Scientist: A tryptophan at the very tip of the target's chain marks this site. The target is a NIPSNAP domain-containing protein from Sordariomycetes: MTLAVRGVVELFRLVNRQHELHRQILAFSLSHDCTSVRIYGHYAEIKGKLTTYYHHPIHSYRFENEEEEGKWAAHRFVKNVYEKWVPDHYERICSAINQLPLVSEFFVELW

The starting design is a 93-residue minibinder: DKYVRAFLFALALLRELRGILSPPLAFFAYNQLAGLLTEEEREKYSEEELKEIFAEAAKELAKMAGKMTEEDARKLLKEFAEKERRYVEKERQ

The two are predicted to dock like this:
């Protein structure tokens, strides 16, 4: 999870496109305890050379009070993520990877 | 961060070995490399060792990509999405 977010930011910095990622959801995670399930979106704020990482609760479902409605909402959210957000995210990441320099140039550019 | 540098090196190597990548293949490869090592393993190796490990992984992904169509990569991503969906449903039961 951590590299999935930091890796995207650093990839885009390498191709000088990090500003496209400012306050964009870069990954999703799920957390739970005995009473609830929480879905978080992970994003970054990018200001010059400074990158700050955040996560933000998007959806919360409590087993006791909203079990059926929360179950359906979580399913819809996951479905929307993979039907809409993921294809857009693919394109962005793919574009950046295809802009990477040759390995020899990459070594010089990285250090 | 030596780990991030080795990771990006592997992406560059994969891109060099395969040429222009399709979006599903690129995303699949990205996630495979991002999950390659545990946190303990990341700290265990030197930067040079990490580069070697990630280079070998990139070469294996390049071979796999040569056997994959874009549709195959899309199927893997749908399978990943289904696993996440099932995980959410399972944790509620």
């Amino acid at each position: 999870m951590t590299l999935a977010v930091r890796g995207v930011v650093e990839l885009f910095r390498l191709v000088n496109r990090q500003h496209e990622l400012h306050r964009q959801i870069l990954a999703f995670s799920l957390s739970h305890d005995c009473t609830s399930v929480r879905i978080y979106g992970h994003y970054a704020e990018i200001k010059g050379k400074l990158t700050t990482y955040y996560h933000h609760p998007i959806h919360s479902y409590r087993f006791e009070n909203e079990e059926e409605e929360g179950k359906w909402a979580a399913h819809r959210f996951v479905k929307n993520v993979y039907e809409k957000w993921v294809p857009d995210h693919y394109e962005r990441i793919c574009s950046a990877i295809n802009q990477l320099p040759l390995v020899s140039e990459f070594f010089v550019e990285l250090w | 961060d030596k780990y991030v540098r080795a990771f990006l090196f592997a992406l560059a190597l994969l891109r060099e070995l395969r040429g222009i990548l399709s979006p599903p293949l690129a995303f699949f490869a990205y996630n495979q490399l991002a999950g390659l090592l545990t946190e303990e393993e990341r700290e265990k190796y030197s930067e040079e060792e990490l580069k070697e490990i990630f280079a070998e992984a990139a070469k294996e992904l390049a071979k796999m990509a040569g056997k994959m169509t874009e549709e195959d990569a899309r199927k893997l991503l749908k399978e990943f999405a289904e696993k996440e969906r099932r995980y959410v449903e399972k944790e509620r039961q």

Colleague: The structures are modelled, so every effect on binding is a prediction, not a measurement.

Scientist: What does Val4Ile+Arg15Thr+Lys51Ala do to the binder?

Colleague: The modelled interaction gets much weaker. In the parent, the best design so far, helix 1 sets Val4 against target Glu10 and Arg15 against target Ile97 and Asn98, hydrogen-bonding to the latter's backbone. Lys51 in helix 4 meets target Trp111. The mutant cannot be placed reliably, leaving the cause open.

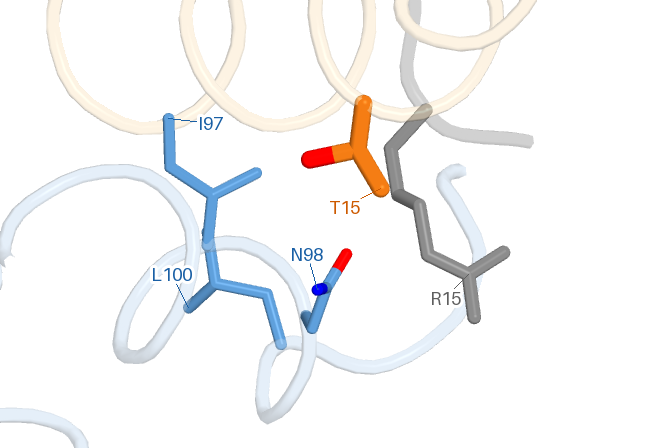
Arg15Thr, with the old side chain gray, the new one orange, and target Ile97, Asn98 and Leu100 blue. Throughout, dashed lines are the polar contacts of just the one model drawn; only those that persist from model to model count as bonds in the text.

Scientist: How about Phe9Tyr+Ala34Leu?

Colleague: Predicted strength holds steady, so the parent stays. In helix 1, Tyr9 keeps target Val103 but loses Phe106. In helix 2, Leu34 reaches target Ala4, where alanine only grazed Leu3. Contacts with target Gly7 and Tyr90 slip elsewhere, so gains and losses may cancel.

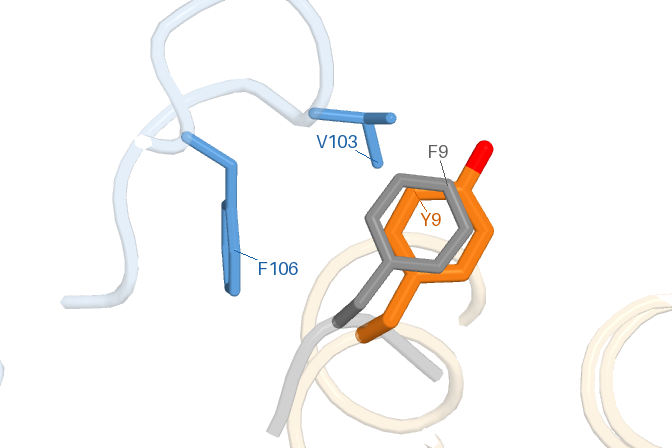
Phe9Tyr beside target Val103 and Phe106.

Scientist: And Phe7Met+Glu16Pro+Tyr30Glu?

Colleague: The modelled interaction weakens sharply, with no dependable placement. The parent's Phe7 covers target Leu3 and Gly7, Glu16 hydrogen-bonds to the backbone of target Val103, and Tyr30 lies against target Gly7, Val8 and Ile93. Proline could distort helix 1, while glutamate would bring charge to a nonpolar patch.

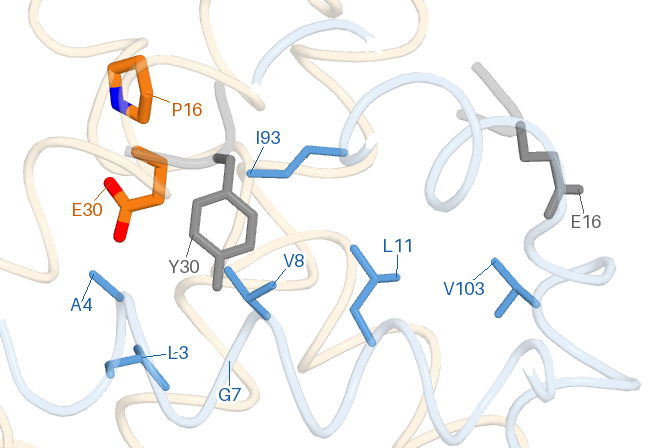
Tyr30Glu and Glu16Pro, overlaid on the parent's pose, with target Gly7, Val8, Ile93 and Val103.

Scientist: What comes of Phe27Ala+Ala34Leu?

Colleague: A far weaker modelled interaction. The parent's Phe27, in helix 2, spans target Val86, His89, Tyr90 and Ile93. Alanine cannot cover as much, but without a trustworthy structure, neither mutation can be singled out.

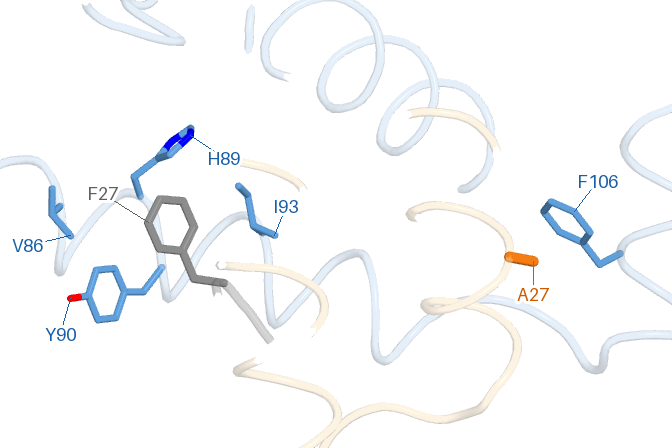
Phe27Ala, overlaid on the parent's pose, with target Val86, His89, Tyr90 and Ile93.

Scientist: What about Tyr3Phe+Lys51Arg+Leu61Ile?

Colleague: The modelled interaction is essentially unchanged, and the parent stays. Binder position 3 lets go of target Leu3, and position 51 shifts from target Trp111 to Phe107. Position 61, in helix 4, has no lasting target contact with either side chain.

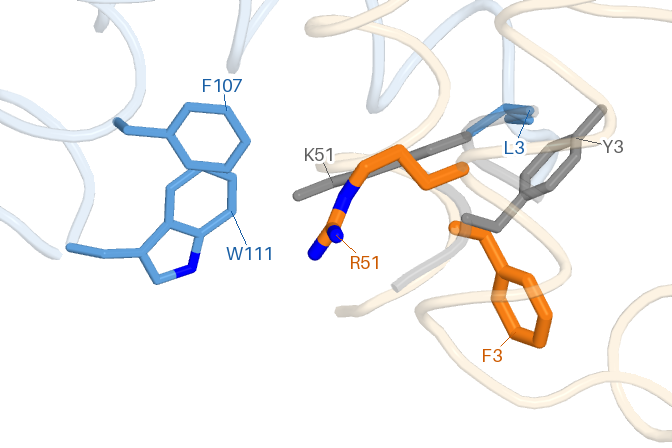
Lys51Arg and Tyr3Phe with target Leu3, Phe107 and Trp111.

Scientist: And just Val4Ile+Arg15Thr?

Colleague: Much weaker in the model, so the earlier drop does not require Lys51Ala. The new contacts are uncertain. Threonine may be too short to replace arginine's bond to target Asn98, though Val4Ile could contribute too.

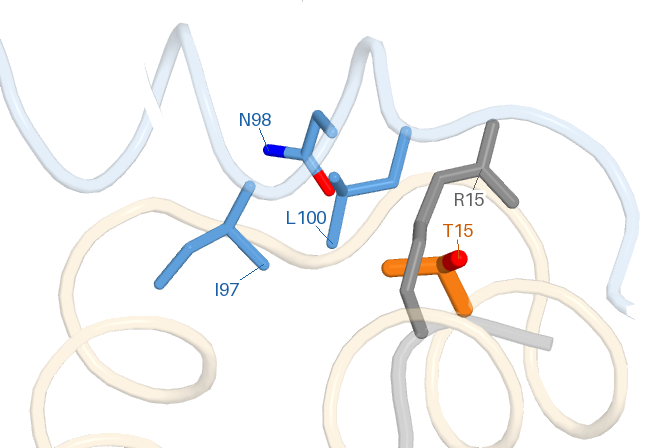
Arg15Thr near target Ile97, Asn98 and Leu100.

Scientist: How does Arg15Thr+Tyr30Phe fare?

Colleague: The modelled interaction gets weaker, and the binder's position is unsettled. Besides losing arginine's reach, it gives up the Tyr30 hydroxyl, which can account for the parent's hydrogen bonds to the backbone of target Ala4 and Val8. Either loss might matter.

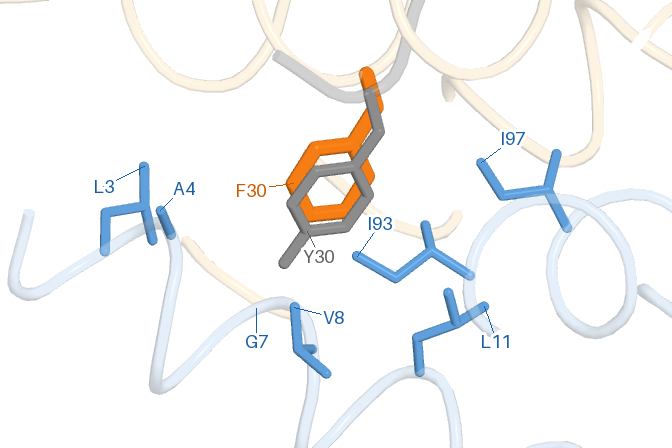
Tyr30Phe among target Ala4, Gly7, Val8 and Ile93.

Scientist: What about Phe9Tyr+Phe27Ala?

Colleague: The modelled interaction gets stronger, and this becomes the parent. Tyr9 keeps target Val103 and trades Phe106 for Phe107. Ala27 retains only target Tyr90, which now hydrogen-bonds to binder Asn31, while binder Val88 reaches target Val78. Removing the ring may let helix 2 settle differently. Both mutations fare differently alongside Ala34Leu, so context seems to matter.

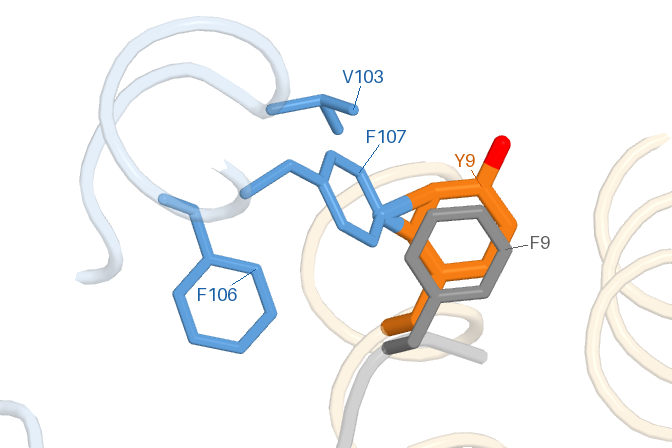
Phe9Tyr with target Val103, Phe106 and Phe107.

Scientist: On that parent, what does Arg15Thr+Pro24Glu+Tyr30Phe do?

Colleague: It greatly weakens the modelled interaction, leaving no clear arrangement. The hydrogen bonds from binder Arg15 and Tyr30 are again at stake. Binder Pro24 has no steady partner on the target, but it may help shape the start of helix 2.

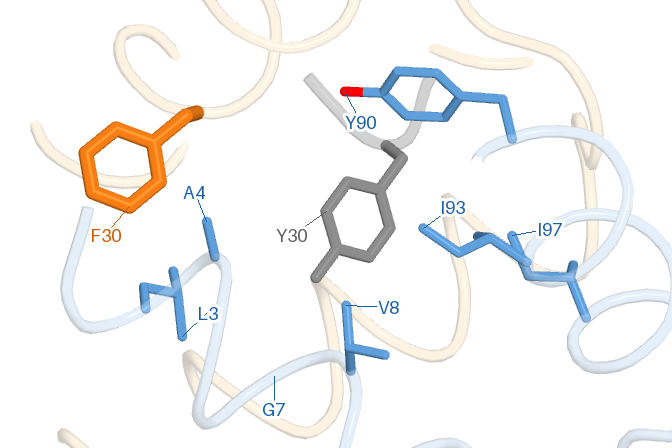
Tyr30Phe, overlaid on the parent's pose, with target Ala4, Val8, Ile93 and Ile97.

Scientist: And Ile20Lys+Asn31Tyr?

Colleague: The modelled interaction strengthens, and both mutations carry forward. Tyr31 exchanges asparagine's hydrogen bond for packing against target Ala4, Tyr90 and Ile93. In the binder's loop, Lys20 only brushes target Asn98, where isoleucine rested. The added aromatic surface is a plausible reason, though no design isolates it.

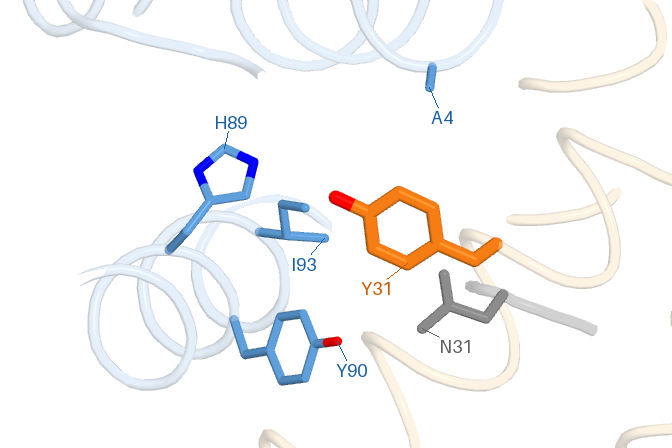
Asn31Tyr with target Ala4, His89, Tyr90 and Ile93.

Scientist: What happens with Phe7Met+Ala26Glu+Glu84Pro?

Colleague: Predicted binding is far weaker, and the geometry is unresolved. Methionine replaces the ring over target Leu3 and Gly7, and glutamate may crowd target Cys94, where little Ala26 fits. Glu84 only skims target Tyr82, but proline could disrupt the binder's helix 5.

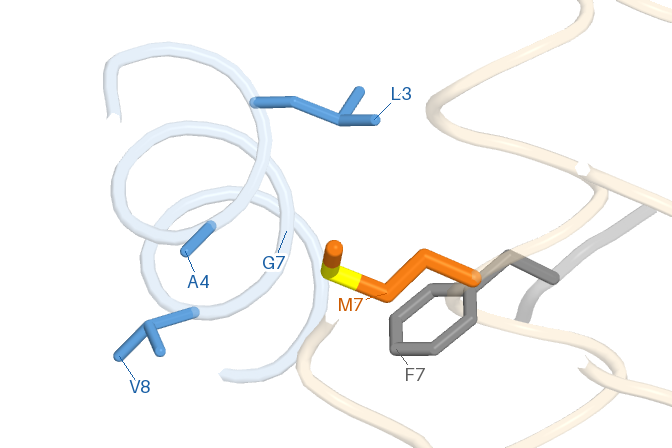
Phe7Met near target Leu3, Ala4, Gly7 and Val8.

Scientist: How about Leu11Val+Glu16Phe+Tyr30Ser?

Colleague: The modelled interaction becomes much weaker, with no reliable fit. Binder Leu11 touches target Ile97 and binder Tyr30 touches target Ile93, so shrinking both could leave a gap. Phenylalanine's side chain also cannot reproduce the bond from Glu16 to target Val103.

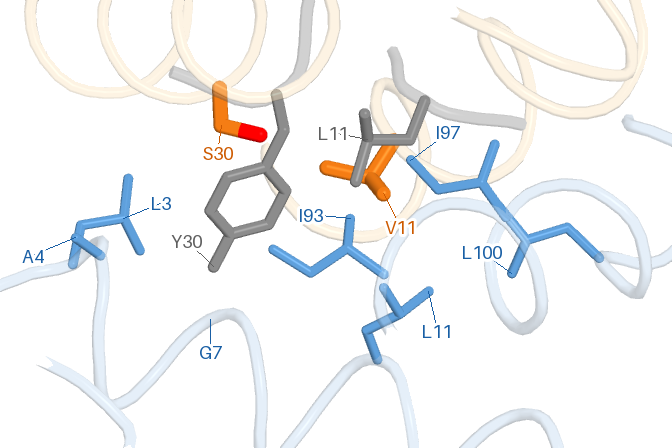
Tyr30Ser and Leu11Val, overlaid on the parent's pose, with target Ala4, Gly7, Ile93 and Ile97.

Scientist: And Leu8Tyr+Ala12His+Arg92Glu?

Colleague: Again the modelled interaction is far weaker. In the parent's helix 1, Leu8 nestles among target Glu10, Leu11 and Leu14, and Ala12 against target Leu100 and Phe106. Binder Arg92 hardly reaches the target. Larger, more polar residues may not fit at 8 and 12, though the new contacts are unknown.

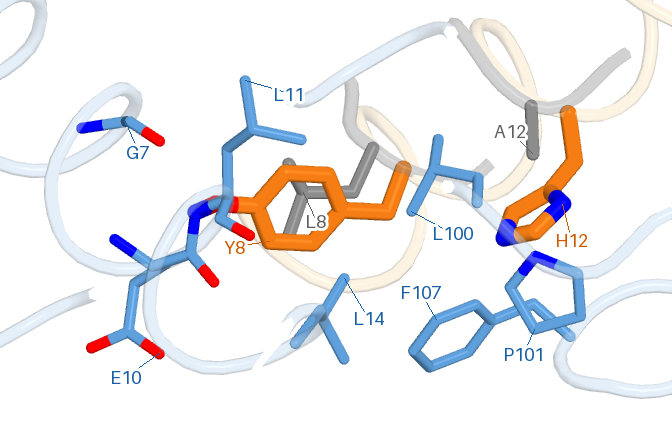
Leu8Tyr and Ala12His with target Glu10, Leu11, Leu14 and Leu100.

Scientist: What does Arg15Thr+Ala34Leu give?

Colleague: About the same predicted strength, so neither is kept. Thr15 holds target Ile97 but loses Asn98 and the backbone bond, which in this parent goes to target Leu100. Leu34 adds target Ala4 to Leu3, perhaps compensating. The arginine is evidently replaceable in this setting.

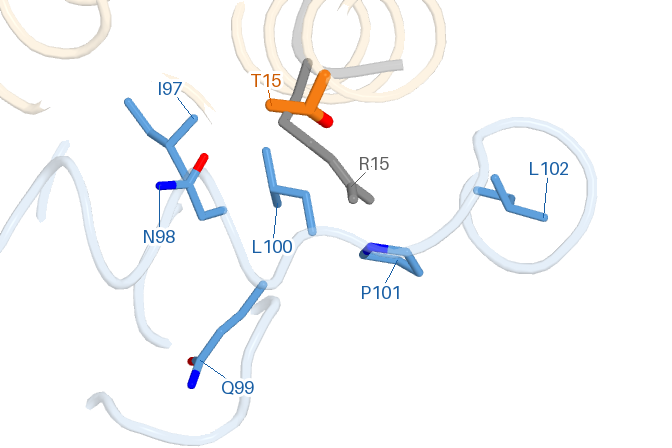
Arg15Thr with target Ile97, Asn98 and Leu100.

Scientist: What about Leu8Tyr+Ser22Glu?

Colleague: The modelled interaction weakens greatly, and no convincing complex emerges. Ser22, in a binder loop, only grazes target Cys94. Both designs with Tyr8 fare badly, suggesting that the space by target Leu11 and Leu14 prefers leucine, although the added charge could also hurt.

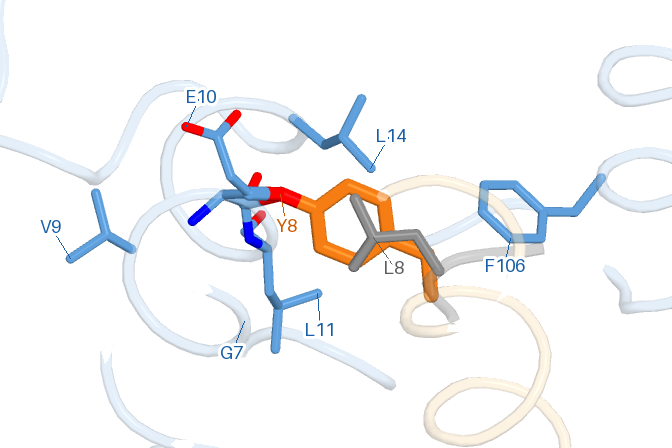
Leu8Tyr beside target Glu10, Leu11 and Leu14.

Scientist: And Phe7Ile+Pro23Leu?

Colleague: Much weaker predicted binding, without a settled orientation. Pro23 begins helix 2 against target Glu91 and Cys94, and leucine may lack the rigidity needed there. Branched isoleucine may also lie less well over target Gly7 than a flat ring does.

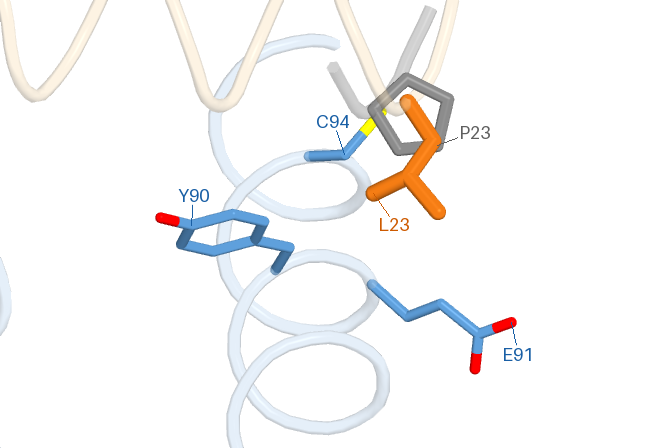
Pro23Leu with target Tyr90, Glu91 and Cys94.

Scientist: How does Val4Ile+Tyr30Phe+Ala34Leu fare?

Colleague: The modelled interaction grows stronger, making this the parent. Phe30 gives up the backbone hydrogen bonds and target Ala4, keeps Gly7, Val8 and Ile93, and gains target Leu11 and Ile97. Leu34 covers target Leu3 and now Ala4, Ile4 stays on target Glu10, and Tyr31 gains a hydrogen bond to target His89. Broader nonpolar packing may repay the lost bonds, but the credit is shared. The weaker designs containing Ile4 or Phe30 all carry Arg15Thr, on earlier parents.

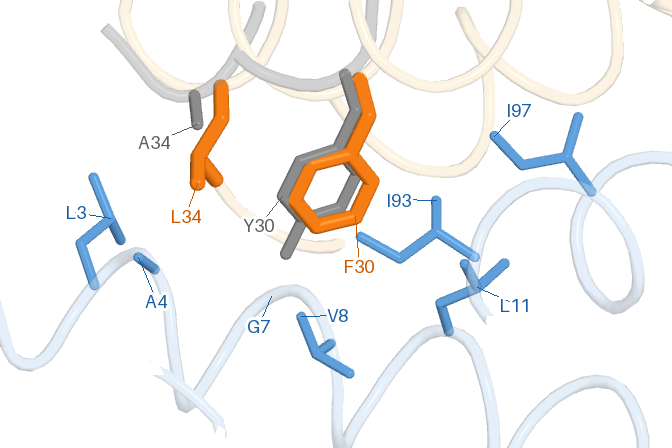
Tyr30Phe and Ala34Leu with target Leu3, Ala4, Leu11, Ile93 and Ile97.

Scientist: What about Lys51Ala+Ala55Gly?

Colleague: The modelled interaction hardly moves, and the parent stays. Ala51 loses most of lysine's contact with target Trp111, while binder position 55 has no steady contact either way. This part of helix 4 seems to contribute little.

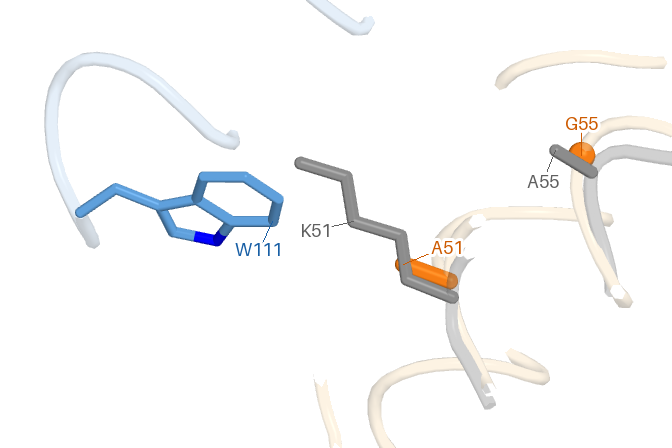
Lys51Ala and Ala55Gly with target Trp111.

Scientist: Which design is best overall?

Colleague: The one carrying Val4Ile+Phe9Tyr+Ile20Lys+Phe27Ala+Tyr30Phe+Asn31Tyr+Ala34Leu. Its modelled interaction is far stronger than the starting design's, and its interface is predicted with confidence: DKYIRAFLYALALLRELRGKLSPPLAAFAFYQLLGLLTEEEREKYSEEELKEIFAEAAKELAKMAGKMTEEDARKLLKEFAEKERRYVEKERQ

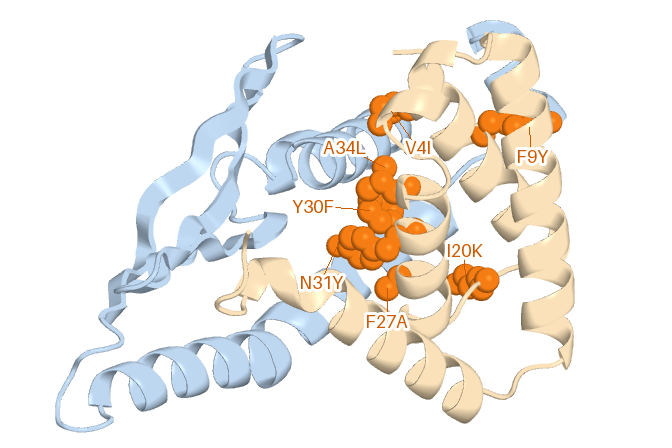
The final complex, with the target pale blue, the binder pale orange, and side chains that differ from the start as orange spheres.

Scientist: So what does this target want from a binder?

Colleague: The predictions favor a largely nonpolar face on helices 1 and 2. On helix 2, that means Phe30 against target Val8, Leu11, Ile93 and Ile97, Tyr31 offering a ring to target Tyr90 and a hydrogen bond to His89, and Leu34 over target Leu3 and Ala4. Small Ala27 suits designs that also have Tyr9, whose ring meets target Val103, Phe107 and Trp111.

On helix 1, they favor keeping aromatic Phe7, aliphatic Leu8 and small Ala12, with Arg15 and Glu16 bonding to the target's backbone. They disfavor combinations that put bulky polar residues at binder positions 8 and 12, glutamate at 26 or 30, serine at 30, or new prolines in helices, or that replace Pro23 or Pro24. Since these mutations all come in groups, each preference is best applied together with the neighbors that accompany it.